# Reviewing a helical minibinder against GrpE

Target, GrpE from Gammaproteobacteria: MSKDAQQEPQESVDGEENVENILTDEDIADLKEQLSDAQSKVAEYWDQIIRANAEMENIKRRATRDVESARKYSVESFANDILPALDSLEQGAQAITEDTAASAMKEGMELTISMLIKALEKQGMVQIDPKGEKFDPEYHEAMTMIASEEIPGDHVIDVFQKGYQLNGRVIRPARVVVSNGNQEMPSIDTKA

Starting binder, a 64-residue minibinder: MKKDYKKIEKFLKKAIKALRKARKFLLENGGDNEELLKALEKLEKFAKKIFKKFKEKEKKEEKK

Folding the sequences together gives this model.
């Protein structure tokens, strides 16, 4: 459509007229170009947003991985430092004899060790103390087997050295004495 | 019984040293470890108290 000549008196300057401006073909072309430019910018910004989000996810994933790795290393180093303390405290408690004053000190020491064990559990470190439980070679190491009337075969009679796991990984198995039951057949060949 | 005093003192001395090392490590590396630090400090104090008591008992037996 050609330009509408109705708009040439638009500059007649009359404040009483509510004259609608009629768009010319040139005005429409300008608006189409502006719309096309705006659409191109929207697409460009959208591509930037998608790319920025992808990069942010990569940074976030790497940061999470780095934090987890640093945390695991720090806790594992601490666990290795605390194991000798736990062993020494346990051996000290076991060495205390049964007079009344020594018994009270032993009980207090054992209670305090339990507090430390509970605090370590919050850090992902779990004690393996399987006395009376079924022997499990994933978590226990049998030092010897002895006959017992009280403890069933293939069960732990006593724990020589407690084990520990950290975040589901065994860092040291429990070293145990396993029952072979109440038997009188030491000469019987039990090979599979 | 008298052998047990020196044995207990040896274990307690090792435990005290290890507890100090572990507490120092936690303080240097930070994190949310307030409960663990309190437990370590309490256990160290208790171990020192017991160590001192058994050392006093050992000295009394040596004077005899």
């Amino acid at each position: 459509m050609s330009k509408d000549a109705q708009q040439e008196p638009q500059e007649s300057v009359d404040g009483e007229e509510n004259v609608e401006n009629i768009l010319t073909d040139e005005d429409i072309a300008d608006l189409k170009e502006q719309l096309s430019d705006a659409q191109s910018k929207v697409a460009e910004y959208w591509d930037q947003i998608i790319r920025a989000n992808a990069e942010m996810e990569n940074i976030k994933r790497r940061a999470t991985r780095d934090v987890e790795s640093a945390r695991k290393y720090s806790v594992e180093s601490f666990a290795n430092d605390i194991l000798p303390a736990l062993d020494s405290l346990e051996q000290g408690a076991q060495a205390i004899t049964e007079d009344t004053a020594a018994s009270a000190m032993k009980e207090g020491m054992e209670l305090t060790i339990s507090m430390l064990i509970k605090a370590l559990e919050k850090q992902g470190m779990v004690q393996i103390d399987p006395k009376g439980e079924k022997f499990d070679p994933e978590y226990h190491e049998a030092m010897t087997m002895i006959a017992s009337e009280e403890i069933p075969g293939d069960h732990v009679i006593d724990v020589f050295q407690k084990g520990y796991q950290l975040n589901g990984r065994v860092i040291r198995p429990a070293r145990v004495v396993v029952s072979n039951g109440n038997q009188e057949m030491p000469s019987i060949d039990t090979k599979a | 019984m008298k052998k047990d005093y020196k044995k207990i003192e040896k274990f307690l001395k090792k435990a005290i040293k290890a507890l100090r090392k572990a507490r120092k490590f936690l303080l240097e590396n930070g994190g949310d470890n307030e409960e663990l630090l309190k437990a370590l400090e309490k256990l160290e104090k208790f171990a020192k108290k017991i160590f001192k008591k058994f050392k006093e008992k050992e000295k009394k037996e040596e004077k005899k």

The site is a mostly helical stretch of GrpE from Ser74 to Gln123, with Ile96 and Asp99 in a loop. Residues numbered 74 and above belong to the target, and all substitutions are in the binder. The starting binder has two helices and no reliably predicted placement on GrpE. Every structure and verdict here comes from computation, and none has been tested experimentally.

## Positions along both binder helices

Phe11→Tyr + Ala18→Tyr is predicted to be tolerated, with little change from the start. Both add a phenolic side chain to helix 1, but the binder still has no dependable placement, so there are no contacts to interpret. Neither is kept.

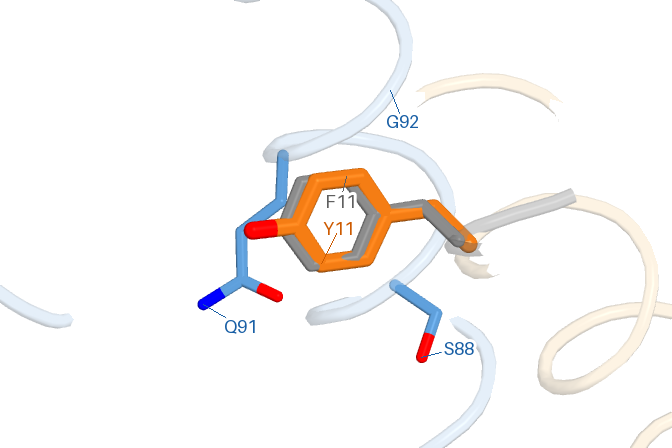
Phe11→Tyr near target Ser88, Gln91 and Gly92, with the old side chain gray, the new one orange and target residues blue. Dashes in these pictures mark polar contacts in a single prediction; the text follows the consensus of the predictions, so the two can differ.

Leu36→Ala + Lys57→Arg underperforms the start in silico. The mutant trims a hydrophobic side chain on helix 2 and exchanges one positive group for another. With the docking still uncertain, the cause is unclear, and the start remains the running best.

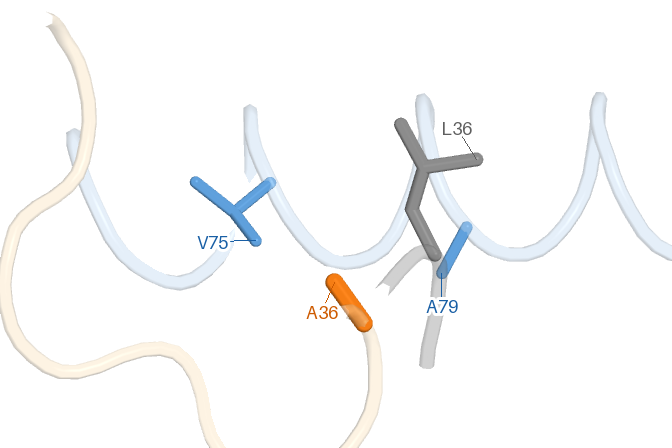
Leu36→Ala with target Val75 and Ala79, the earlier binder superimposed on the mutant's pose.

Asp4→Asn + Leu36→Phe is predicted to impair binding and is dropped. It removes a charge near the N-terminus and puts a ring at position 36. Again, no trustworthy interface is available to explain the result.

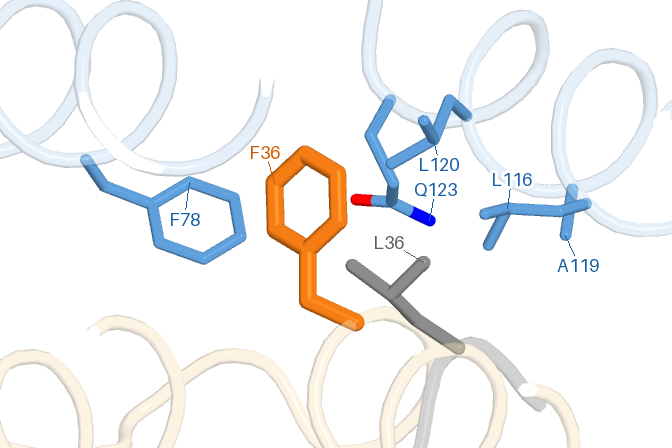
Leu36→Phe with target Phe78, Leu116, Ala119, Leu120 and Gln123.

Leu12→Phe + Ala39→Leu outperforms the start in silico by a wide margin and becomes the running best. The binder now docks convincingly. On helix 1, Phe12 lies against the target's Leu89, Gly92, Ile96 and Met109, while Leu39 on helix 2 meets Met115 and Leu116. Glycine's lack of a side chain probably leaves room for the ring, and leucine reaches farther than alanine. Added hydrophobic burial is a plausible cause, though the two contributions cannot be separated.

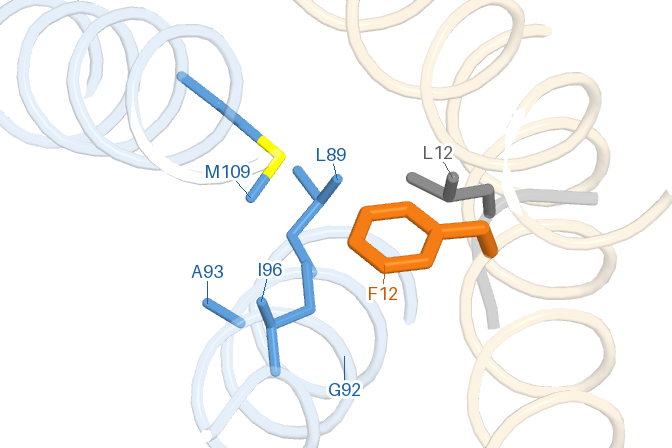
Leu12→Phe among target Leu89, Gly92, Ala93, Ile96 and Met109.

## The face around target Leu89 and Met109

Phe11→Tyr + Ile50→Phe is predicted to be strongly damaging and is set aside. Position 11 still touches the target's Gln91, Gly92 and Ala95, and position 50 still touches Met105 and Met109. Binder Ala22 gains Phe78, but Lys53 loses Ala101 and Met105, and Phe54 loses Ala102. The bulkier ring at 50 may push this end of helix 2 away, although a cost from Tyr11 cannot be excluded.

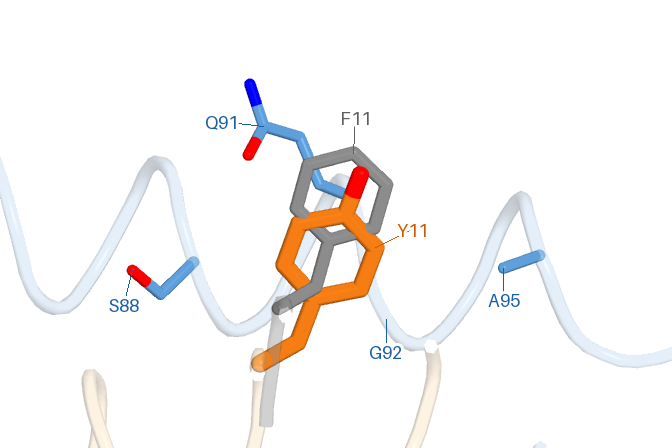
Phe11→Tyr beside target Ser88, Gln91, Gly92 and Ala95.

With Lys14→Arg + Ala15→Thr, predicted binding is severely impaired, and the running best stands. Lys14 only grazes the target's Ser88, whereas Ala15 sits against both Ser88 and Leu89. The mutant has no reliable placement. Threonine is branched, polar and less suited to a helix than alanine, so crowding at 15 is a reasonable suspicion.

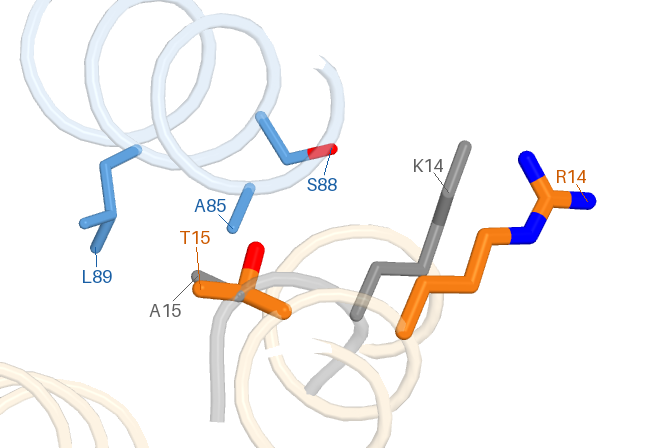
Ala15→Thr + Lys14→Arg opposite target Ala85, Ser88 and Leu89.

Leu19→Ile + Ile50→Leu underperforms badly in silico and is discarded. Leu19 rests on the target's Ala85 and Leu89, but Ile19 only brushes Ile82 and Leu89. Position 50 keeps Met105 and Met109. Although Ala22 gains Phe78, binder Phe11, Ala15 and Leu36 lose Ala95, Ser88 and Ala119, respectively. Both swaps preserve size and hydrophobicity, which suggests that the position of a side chain's branch matters.

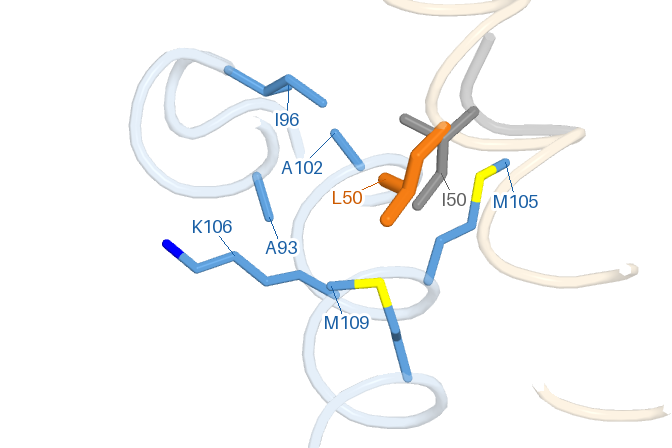
Ile50→Leu among target Ala93, Ile96, Ala102, Met105, Lys106 and Met109.

Ala15→Val + Leu26→Gln is predicted to be very damaging, so neither carries forward. The docking becomes uncertain, leaving no dependable counterpart to Ala15's contacts with Ser88 and Leu89 or Leu26's with Phe78. Valine branches close to the backbone as threonine does, consistent with a tight space at 15. Making position 26 polar could also contribute.

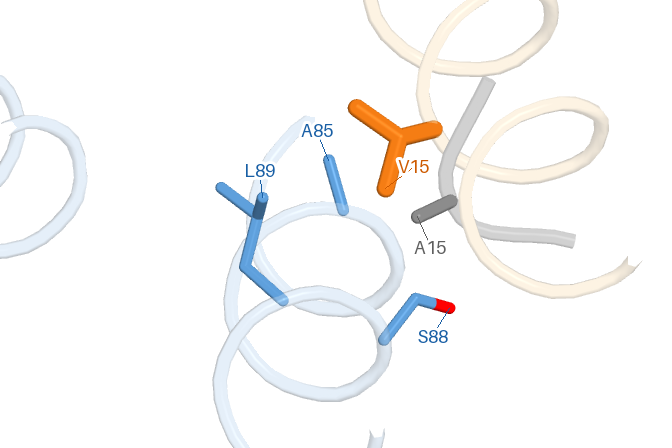
Ala15→Val facing target Ala85, Ser88 and Leu89.

## From target Phe78 to the Ile96 loop

Ala18→Tyr + Phe54→Tyr is predicted to improve binding and becomes the running best. Tyr18 keeps alanine's contacts with the target's Pro84 and Ala85 and extends to Asp81. Tyr54 lies on Ile96 and Ala102, as phenylalanine did. Binder Lys14 settles against Ser88 and Ala22 gains Phe78, while Phe11 loses Ala95 and Leu26 loses Phe78.

Tyrosine plausibly suits position 18 because its ring can cover proline while its polar tip tolerates an exposed edge. It brought no gain alongside Tyr11 in the undocked start, so any benefit may depend on context, and Tyr54 may share the credit.

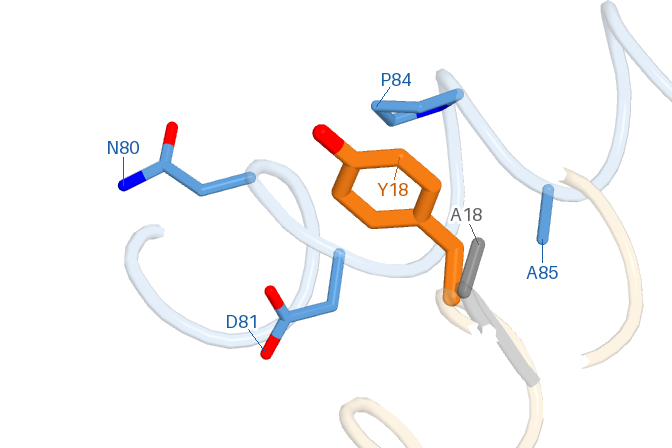
Ala18→Tyr beside target Asn80, Asp81, Pro84 and Ala85.

Ala22→Ile + Leu40→Phe falls far below the new running best in silico and is not kept. Ala22 fits against the target's Phe78, Asp81 and Ile82, and Leu40 against Phe78 and Leu116. Enlarging both leaves no convincing placement, perhaps because they overfill the space around Phe78.

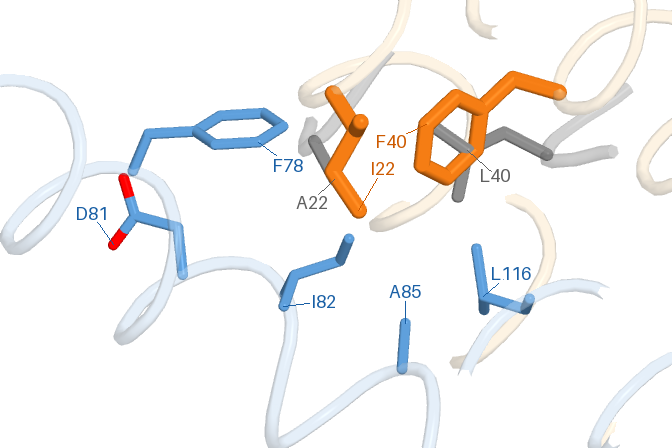
Ala22→Ile + Leu40→Phe around target Phe78, Asp81, Ile82, Ala85 and Leu116.

## The surface from target Asp99 to Gln123

Leu36→Ile + Phe46→Tyr is predicted to be tolerated, leaving the running best in place. Ile36 retains the target's Ala119 but loses Leu120, and Phe11 regains Ala95. Tyr46 preserves phenylalanine's contacts with Met105, Gly108 and Met109. The ring apparently still lies over the glycine, with room for a hydroxyl.

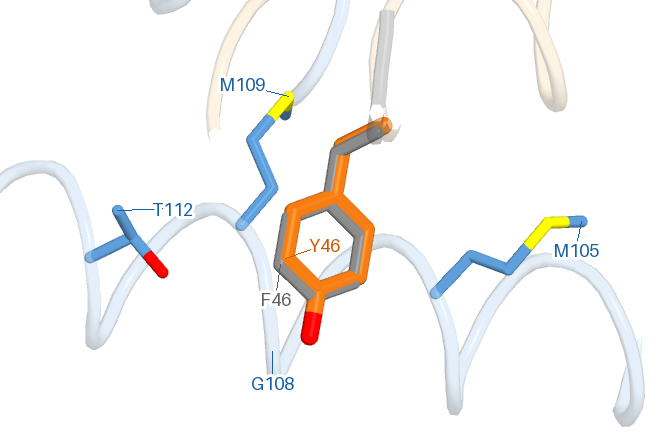
Phe46→Tyr over target Met105, Gly108, Met109 and Thr112.

Leu36→Ile + Lys63→Ala makes no real difference in silico and is not adopted. Ile36 again gives up Leu120, while Leu26 recovers Phe78. Position 63 has no persistent target contact in either form. Two neutral mutants suggest that position 36 accepts either leucine or isoleucine.

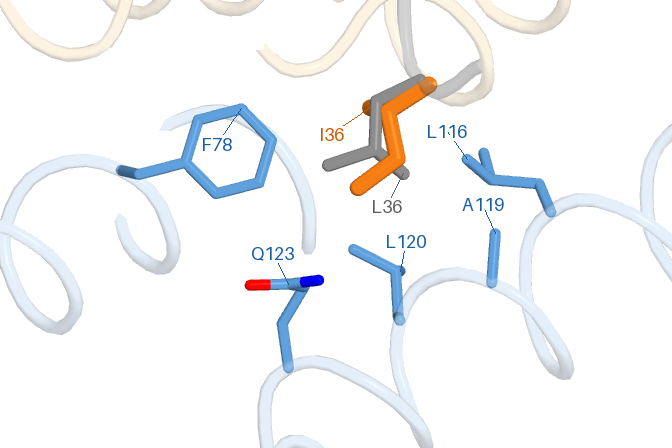
Leu36→Ile near target Phe78, Leu116, Ala119, Leu120 and Gln123.

For Lys49→His + Lys53→Glu, predicted binding stays about level, and the running best holds. His49 touches the target's Met105 as lysine did. Glu53 keeps Ala102, loses Ala101 and Met105, and brings a negative charge close to Asp99. These changes look unfavorable, so the contacts do not explain the neutral result; solvent exposure may soften the repulsion.

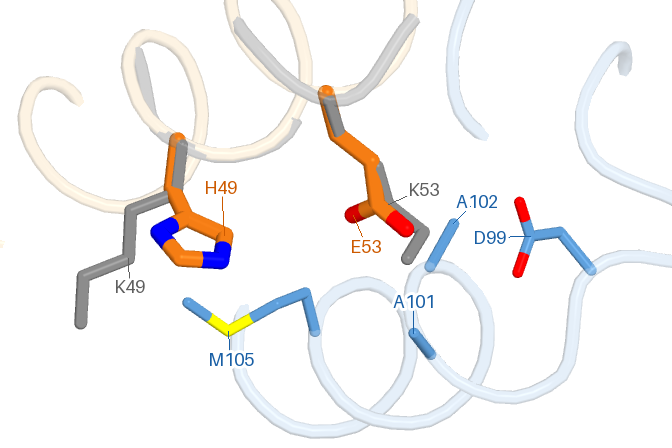
Lys53→Glu + Lys49→His near target Asp99, Ala101, Ala102 and Met105.

Asn33→Leu + Phe46→Asn is predicted to impair binding sharply and is rejected. Asn33, in the binder's loop, only skims the target's Gln123, whereas Phe46 covers Met105, Gly108 and Met109. The mutant no longer docks reliably. Since tyrosine is tolerated at 46, losing the ring is a likely cause, though the loop substitution may also matter.

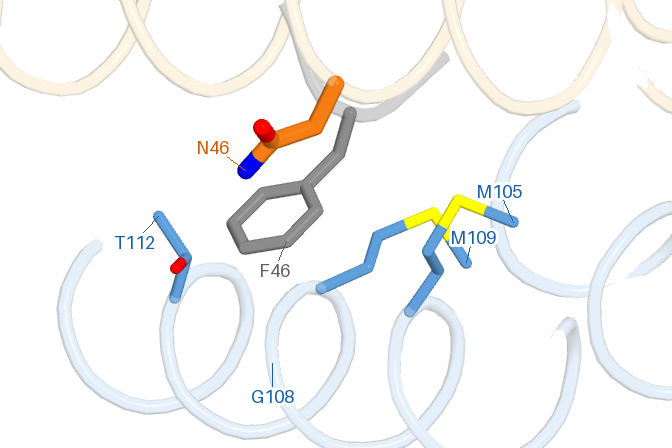
Phe46→Asn with target Met105, Gly108, Met109 and Thr112, the mutant superimposed on the earlier design's pose.

Lys14→Arg + Leu40→Val is predicted to be tolerated but offers no gain and is not retained. Arg14 keeps the target's Ser88, which points further toward Thr15 as the problem in the earlier pairing. Val40 only lightly touches Phe78 and Ile82, losing Leu116. Leu26 regains Phe78, while Leu43 loses Leu116 and Ile50 loses Ile96. A smaller residue at 40 seems easier to accommodate than a larger one, although both were tried in pairs.

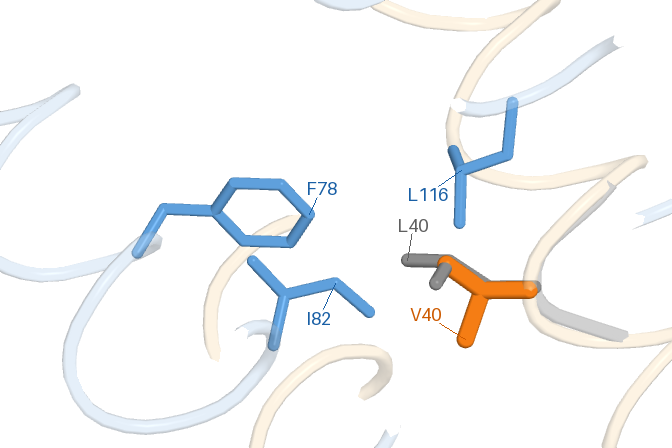
Leu40→Val beside target Phe78, Ile82 and Leu116.

## What the predictions favor on GrpE

The best design carries Leu12→Phe + Ala39→Leu + Ala18→Tyr + Phe54→Tyr. It far outperforms the start in silico and has a confidently modelled interface.

Its sequence is: MKKDYKKIEKFFKKAIKYLRKARKFLLENGGDNEELLKLLEKLEKFAKKIFKKYKEKEKKEEKK

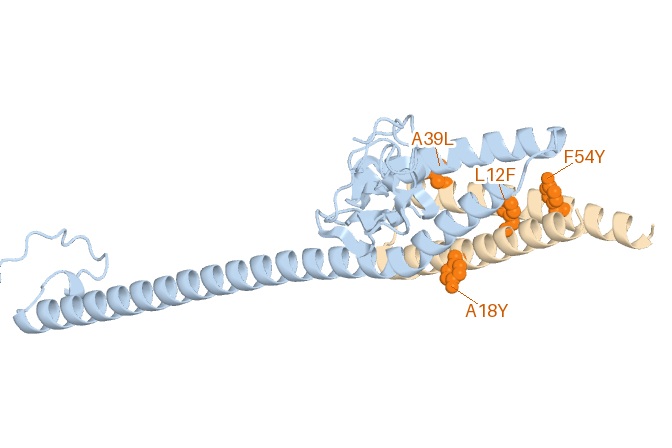
The whole final complex, with GrpE pale blue, the binder pale orange and side chains that differ from the start shown as orange spheres.

The predictions favor a broad hydrophobic face spanning both binder helices. Phe12 and Leu39, which arrive together with the largest gain, cover the target's Leu89, Gly92, Ile96 and Met109 and its Met115 and Leu116, respectively. Leu19, Leu43 and Ile50 fill in around Leu89 and Met109, with Ile8 on Ile96 and Phe25 on Phe78. Position 46 appears to need a ring over Gly108, either phenylalanine or tyrosine. Tyrosines at 18 and 54 are favored as a pair, covering Pro84 and Ile96.

At the rim, binder Glu35 and Lys57 form modelled salt bridges with target Lys122 and Asp99, though their value is not isolated. Positions 14, 49, 53 and 63 appear permissive, and 36 accepts leucine or isoleucine.

The warnings all come from paired substitutions, so each is provisional. The predictions favor keeping alanine at 15 and 22, where the helices approach closely, and preserving the shapes of Leu19 and Ile50. They argue against added bulk at 40 and against a small polar residue at 46.